# A minibinder against an Asgard zinc beta-ribbon protein

The target was a PF0610-like, rubredoxin-like zinc beta-ribbon domain-containing protein from the Asgard group, and the sequence used may represent just one domain. Its binding site consisted mostly of loops, where basic side chains lay among phenylalanine, proline and glutamine residues.

Target sequence: MSDLEEEKTWETRKERLINLLINKGAVIDLRTSLREMEYSNKKTLIHDIKSIAMTLKNKGITLTVYPPRCIACGFIFQQTIQSLKIPSKCPKCREQRIEWPSITIKKRKQK

The starting binder, a helical protein of 85 residues: QNQQNLPIVDVDELMSDFYDLMKPYVESPENAQEVVDDRRRELRDYERASPRERRELLEDVFDEFASYVGEDQEELIRIRRKYLQ

Predicted starting complex, target first:
């Protein structure tokens, strides 16, 4: 009757993210993912994303980060998937209005 | 094996170098000082930490500045070479 709901729920979060990235070509917004995937904290979400990045790298698929940005002054952080962070404060203007990062599949260049 | 080989960094000198790094990226010298002060707070226990913990604290601070200016930024690379060899 009921299957392994705990295991299915865990796999569903990572599997849903992979499906969005691979099969839907989606841009995954980390703030939305934290809320909609019911992650308890940012650290766990980032850990899962880095785990997914490793899995996809083994299949020759690289992720791109759309970096965090300060909504107040437009400052853009410099991040890679390996250095992915969700900052709380802008270094340029010191405001705490940060647009969180997003990730997607890196578009391959021909040739 | 070689986790104790880094000499203790002069935190005041390091923060002065980061202040100069940040000046072109911030709206004012006061903001540059605030960025540096936030990172200095993360190093408040640095001198009393174990060699392994000291390295981790420094790497975390360098990672923060890398997220501000880019890990390939010329002055950040120079500062990293000066203190972390």

The structures and binding effects described here were all computed, not measured. A script chose the changes and applied them to the parent, meaning the best design so far. Changes were always made in the binder.

## The target's Pro91 to Arg94 loop and Gln78

The first design put glycine in place of Met22, glutamine in place of Glu27, threonine in place of Glu34 and histidine in place of Asp38. Met22 had grazed target Pro91, Glu27 had lain against target Lys92 and Cys93, and Glu34 and Asp38 had formed salt bridges with target Arg94. Together the changes were predicted to diminish binding greatly, and no reliable complex emerged. Lost charge pairing and a helix loosened by glycine were both plausible causes.

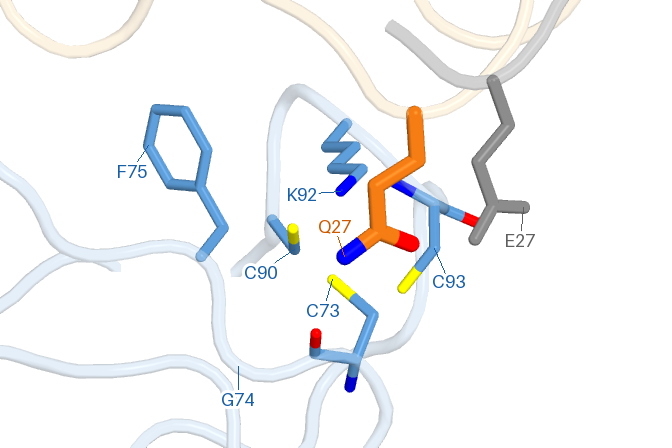
Glutamine (orange) in place of Glu27 (gray), overlaid on the parent's pose, with target residues in blue, including Phe75, Lys92 and Cys93. Each close-up shows one of several predicted models, with close polar atoms joined by dashes; the text goes by what most predictions agree on, which may be fewer bonds.

Next came methionine in place of Val35, a helix 2 residue that rested against target Pro91 and Arg94. This was predicted to diminish binding sharply. The binder's placement became uncertain, perhaps because the longer side chain did not fit where valine had.

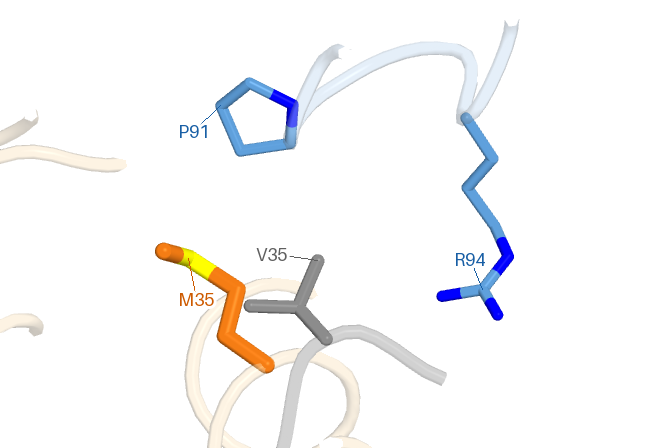
Methionine in place of Val35, beside target Pro91 and Arg94.

On helix 3, alanine was tried in place of Ser67, whose backbone hydrogen-bonded to that of target Gln78. The change was predicted to diminish binding, and it left the docking unresolved. Alanine can make the same backbone bond, so that contact did not explain the loss.

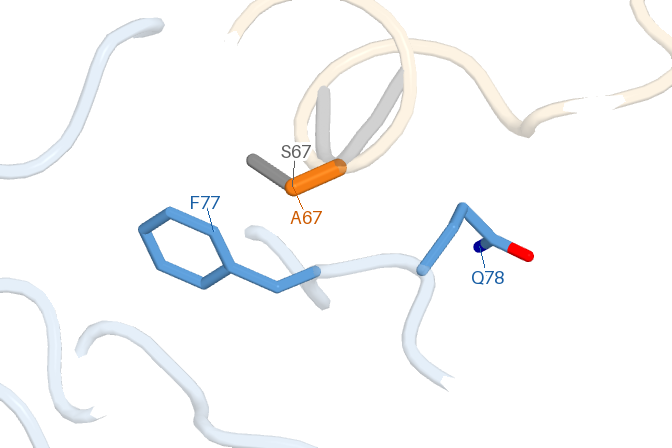
Alanine in place of Ser67, overlaid on the parent's pose near target Phe77 and Gln78.

Leucine in place of Val26 enlarged a loop residue that leaned on target Lys92. It was predicted to diminish binding, with no dependable arrangement of the two chains. The loop may have had little room for extra bulk.

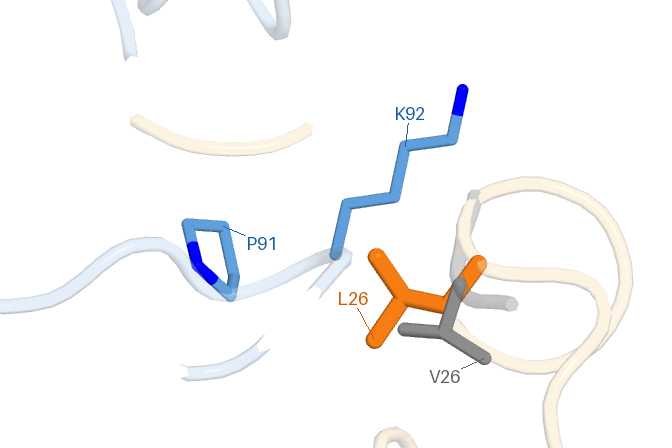
Leucine in place of Val26, overlaid on the parent's pose near target Pro91 and Lys92.

Another design had arginine in place of Asn31, which reached from helix 2 to hydrogen-bond with the backbone of target Lys92 and touch target Arg94. Arginine was predicted to diminish binding severely. There was no trustworthy complex to inspect, but a long cation probably sat poorly beside those basic residues.

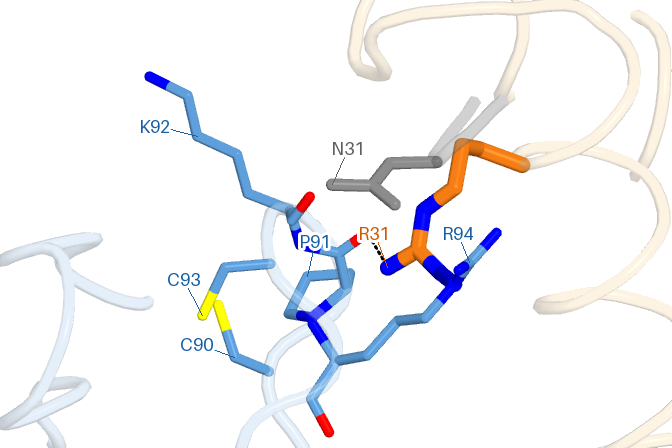
Arginine in place of Asn31, with target Cys90 through Arg94.

Lysine in place of Glu27, serine in place of Val35, proline in place of Asp38 and aspartate in place of Glu71 came together. The first three positions had contacted the target's Pro91 to Arg94 loop, while Glu71 had brushed target Thr80. The set was predicted to diminish binding greatly and gave no clear docking. Charge reversal, lost packing and a proline within helix 2 could each have contributed.

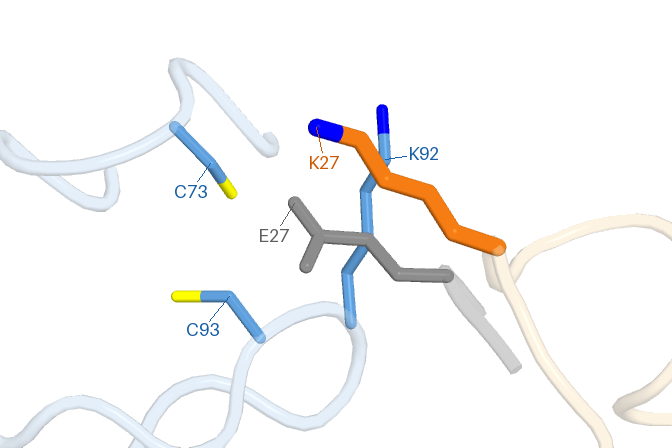
Lysine in place of Glu27, overlaid on the parent's pose near target Cys73, Lys92 and Cys93.

Valine then went in place of Ser67, the backbone partner of target Gln78. This was predicted to diminish binding steeply, and the geometry was left in doubt. Both alanine and valine lack serine's hydroxyl, which may have mattered, and valine's branching may have added crowding.

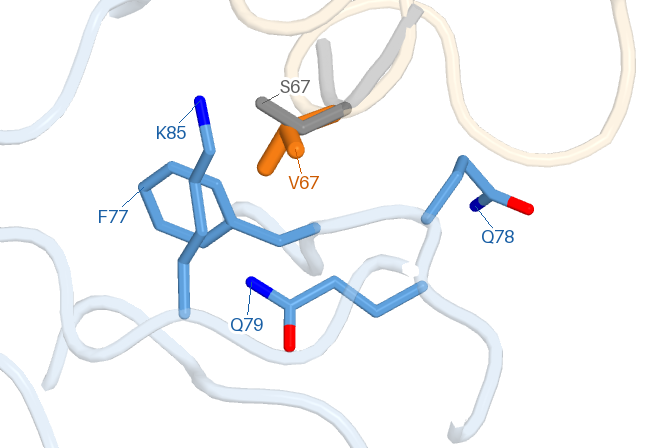
Valine in place of Ser67, overlaid on the parent's pose near target Phe77, Gln78, Gln79 and Lys85.

The next design combined glutamine in place of Tyr25, aspartate in place of Val26, methionine in place of Val35 and glutamine in place of Gly70. Tyr25 had skimmed target Phe75 and Lys92, Gly70 had grazed target Gln78, and the valines had rested on the target's Pro91 to Arg94 loop. The combination was predicted to diminish binding greatly, without a credible complex. Methionine at 35 had fared badly alone and might have sufficed here.

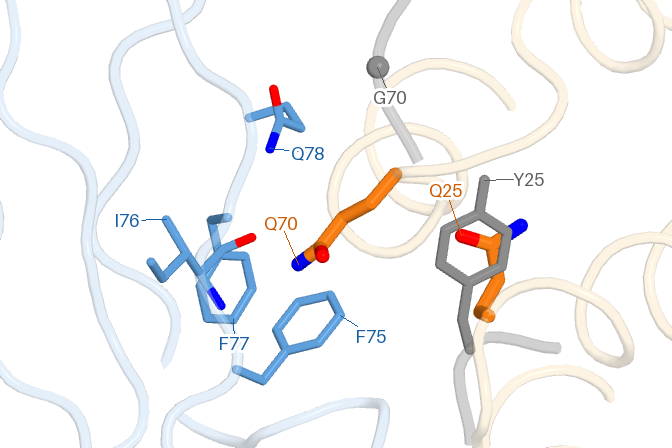
Glutamines in place of Gly70 and Tyr25, overlaid on the parent's pose near target Phe75 through Gln78.

At the end of helix 3, glutamine was put in place of Val69, which lightly contacted target Gln78. It was predicted to diminish binding, and the binder could not be placed reliably. So slight a contact offered little explanation.

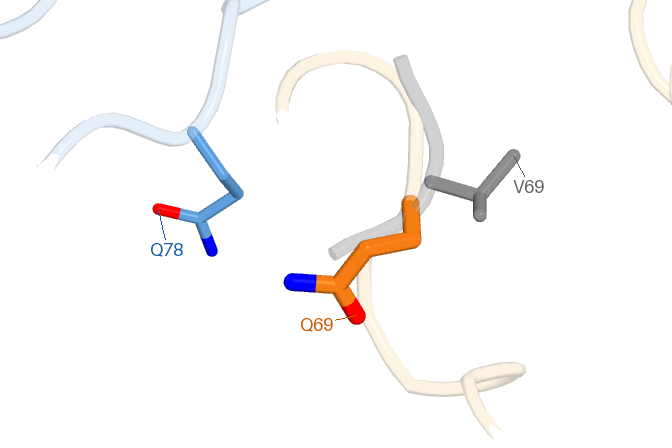
Glutamine in place of Val69, near target Gln78.

Glutamate in place of Val35 brought an acid to the position that lay against target Pro91 and Arg94. Despite the nearby arginine, the change was predicted to diminish binding and yielded no settled complex. Taken with the methionine result, this suggested a need for compact, nonpolar packing.

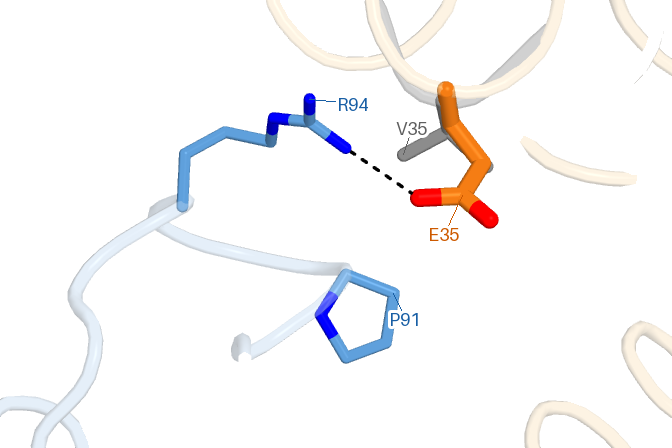
Glutamate in place of Val35, beside target Pro91 and Arg94.

Aspartate in place of Glu27 was joined by phenylalanine in place of Glu34 and proline in place of Asp38. Glu27 had met target Lys92 and Cys93, and the other acids had paired with target Arg94. These changes were predicted to diminish binding sharply. Docking was again uncertain, plausibly because the arginine lost its partners and proline distorted helix 2. The starting design remained the parent.

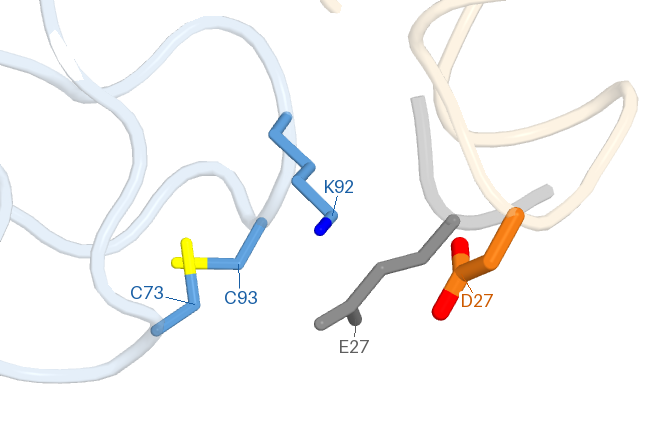
Aspartate in place of Glu27, overlaid on the parent's pose near target Cys73, Lys92 and Cys93.

## Binder helix 3 and its surroundings

Threonine in place of Val69 introduced a hydroxyl at the edge of the contact with target Gln78. The change was predicted to boost binding and was carried forward. Thr69 still only brushed that glutamine, but binder Ser67 now rested against target Gln79. Unlike glutamine, threonine keeps valine's branched shape while adding polarity, which may have let the helix end settle better.

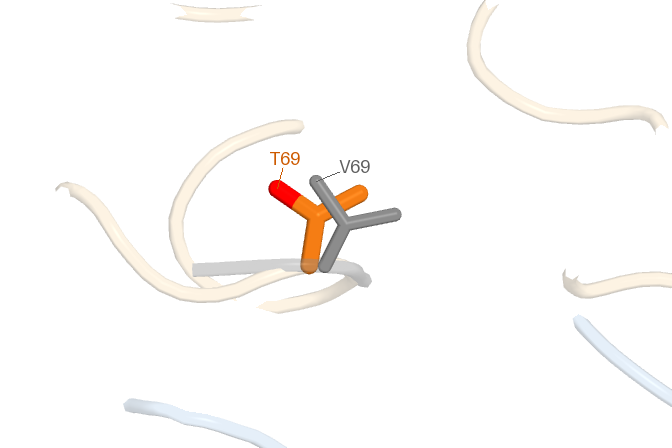
Threonine in place of Val69, with no target residue close enough to draw.

On that parent, proline went in place of Glu74, a helix 4 residue with no persistent target contact. Proline was predicted to boost binding, and it was kept. It made no lasting contact either, so the interface did not explain the gain, though local stiffening was a possibility.

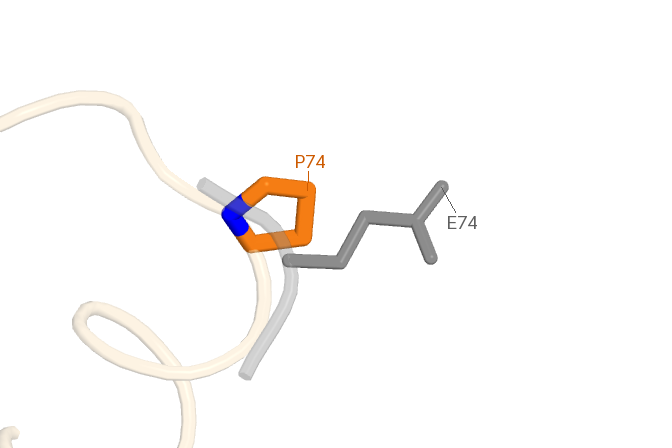
Proline in place of Glu74, with no target residue within drawing range.

The following design had arginine in place of Met22 and leucines in place of Glu34 and Glu64. Met22 had grazed target Pro91, while the glutamates had formed salt bridges with target Arg94 and Lys85, respectively. This set was predicted to diminish binding greatly and produced no convincing complex. A more positive binder probably suited the basic site less well.

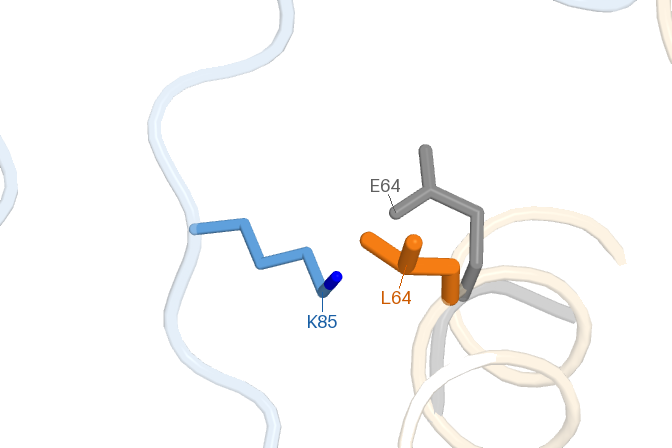
Leucine in place of Glu64, overlaid on the parent's pose beside target Lys85.

## Around target Phe75, Lys85 and Lys92

Glutamate in place of Gln4 and alanine in place of Glu13 accompanied valine in place of Tyr25 and serine in place of Val26. The first two positions had no stable target contact. In this parent, Tyr25 only skimmed target Lys92, and Val26 lay in marginal contact with target Pro91 and Lys92. The combination was predicted to boost binding, and all four changes were retained. Val25 now packed against target Phe75 and Ser26 hydrogen-bonded to the backbone of target Pro91, while Glu4 and Ala13 stayed out of the interface. Smaller side chains at 25 and 26 may have allowed a closer fit, though neither change was tested alone.

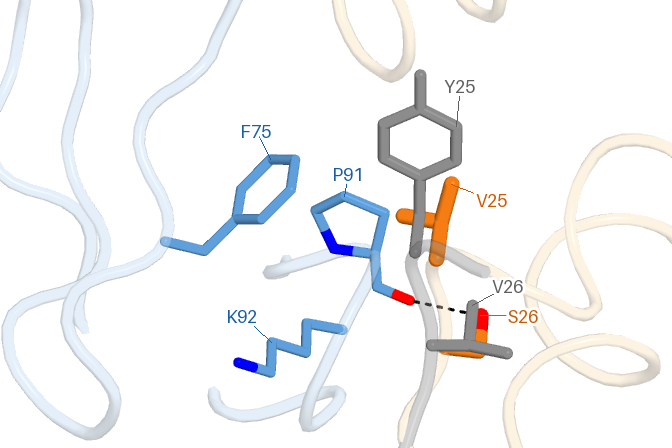
Serine in place of Val26 and valine in place of Tyr25, with target Phe75, Pro91 and Lys92.

Next were histidine in place of Asn31, aspartate in place of Glu34 and tryptophan in place of Asp60. Asn31 had bonded to the backbone of target Lys92, both it and Glu34 had lain against target Arg94, and Asp60 on helix 3 had scarcely reached target Lys85. Predicted to boost binding, these changes defined the new parent.

His31 preserved asparagine's contacts and added target Cys93. Asp34 held the salt bridge to target Arg94 but gave up the packing. Trp60 lay against target Lys43 and Lys85, with a backbone hydrogen bond to the latter. Nearby, binder Asp63 gained a salt bridge to target Lys50, a hydrogen bond to target Gln82 and contact with target Ser83. An indole ring suits the long hydrocarbon stems of lysines, and the wider interface probably accounted for the gain.

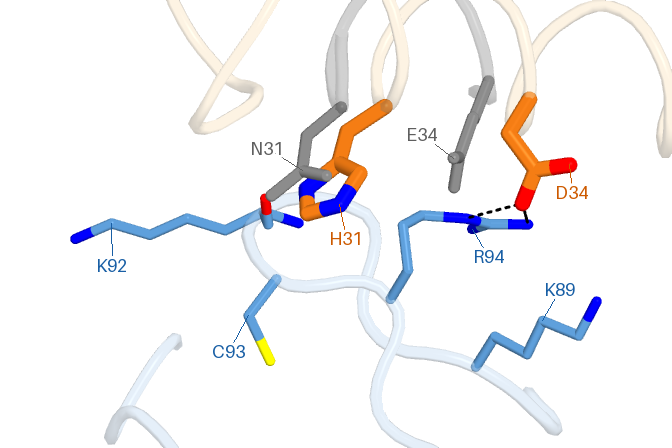
Histidine in place of Asn31 and aspartate in place of Glu34, with target Lys89, Lys92, Cys93 and Arg94.

Another design put glutamate in place of Asp34, aspartate in place of Trp60 and asparagine in place of Gln73. Asp34 had paired with target Arg94, Trp60 had covered target Lys43 and Lys85, and Gln73 had no regular partner. The changes were predicted to diminish binding and were dropped. Glu34 recovered its packing against the arginine and Asn73 stayed free, but Asp60 hardly reached target Lys85, and binder Asp63 lost its new contacts. This pointed to tryptophan as the support for that patch, without isolating its effect.

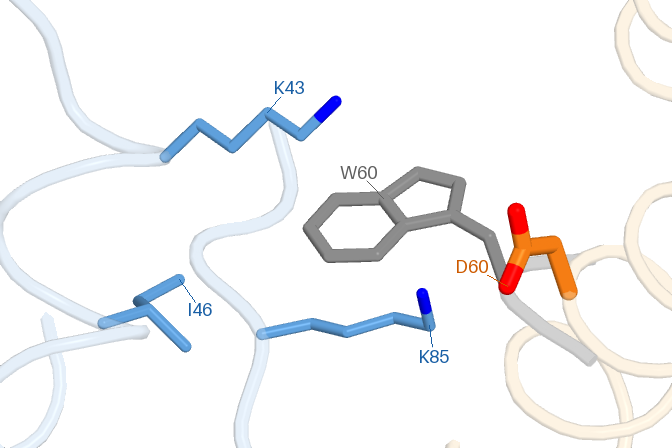
Aspartate in place of Trp60, with target Lys43, Ile46 and Lys85.

Glutamine in place of Glu27 was then tried alone. The glutamate had lain against target Lys92 and Cys93, its backbone hydrogen-bonded to the lysine's. Although similar in shape, glutamine was predicted to diminish binding greatly, and no reliable docking remained. The negative charge probably mattered beside this basic loop, even though Glu27 had shown no salt bridge.

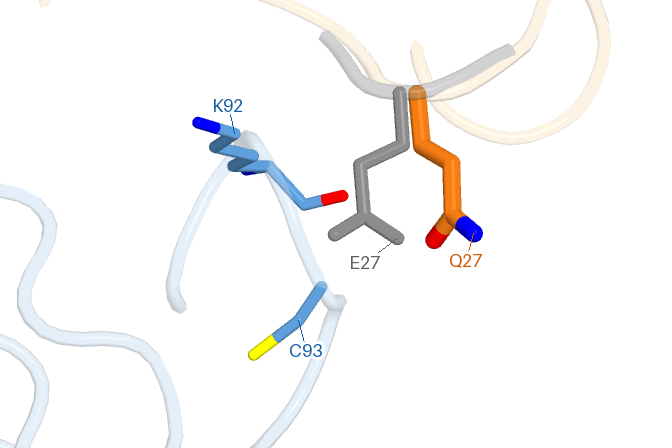
Glutamine in place of Glu27, beside target Lys92 and Cys93.

## The whole interface

The best design carried Glu4, Ala13, Val25, Ser26, His31, Asp34, Trp60, Thr69 and Pro74, which together were predicted to boost binding greatly over the start. Its complex was modelled with confidence.

Its sequence: QNQENLPIVDVDALMSDFYDLMKPVSESPEHAQDVVDDRRRELRDYERASPRERRELLEWVFDEFASYTGEDQPELIRIRRKYLQ

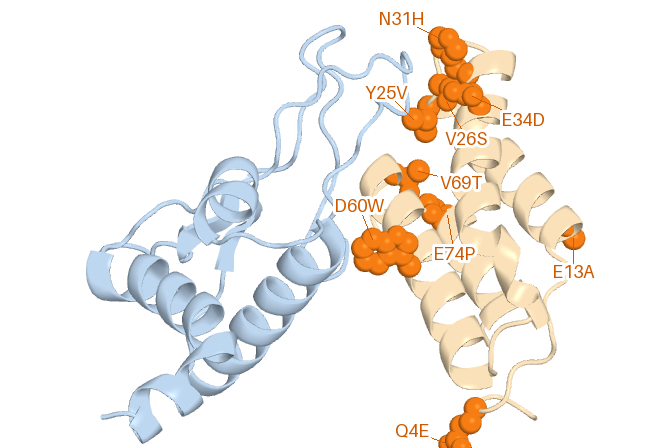
The final complex, with the target pale blue, the binder pale orange and side chains that differ from the start as orange spheres.

The predictions favored a binder that met this basic site with acids and close packing. Along the target's Lys89 to Arg94 loop, that meant binder Glu27 beside target Lys92, a hydrogen-bonding residue such as histidine at 31, a compact valine at 35, and acids at 34 and 38 for target Arg94, with Asp38 also reaching target Lys89. Valine at 25 and serine at 26, favored as part of a group, engaged target Phe75 and Pro91.

On binder helix 3, the favored arrangement had a large aromatic at 60, acids at 63 and 64 for target Lys50 and Lys85, and Tyr68 against target Phe77 and Pro91, although positions 63 and 68 were never varied. The small hydroxyl-bearing residues Ser67 and Thr69 both made backbone hydrogen bonds with target Gln78 in the final complex. The predictions argued against removing the acids facing target Lys85, Lys92 and Arg94, adding positive charge near them, putting proline into helix 2, or using larger side chains at binder positions 26, 35, 67 and 69.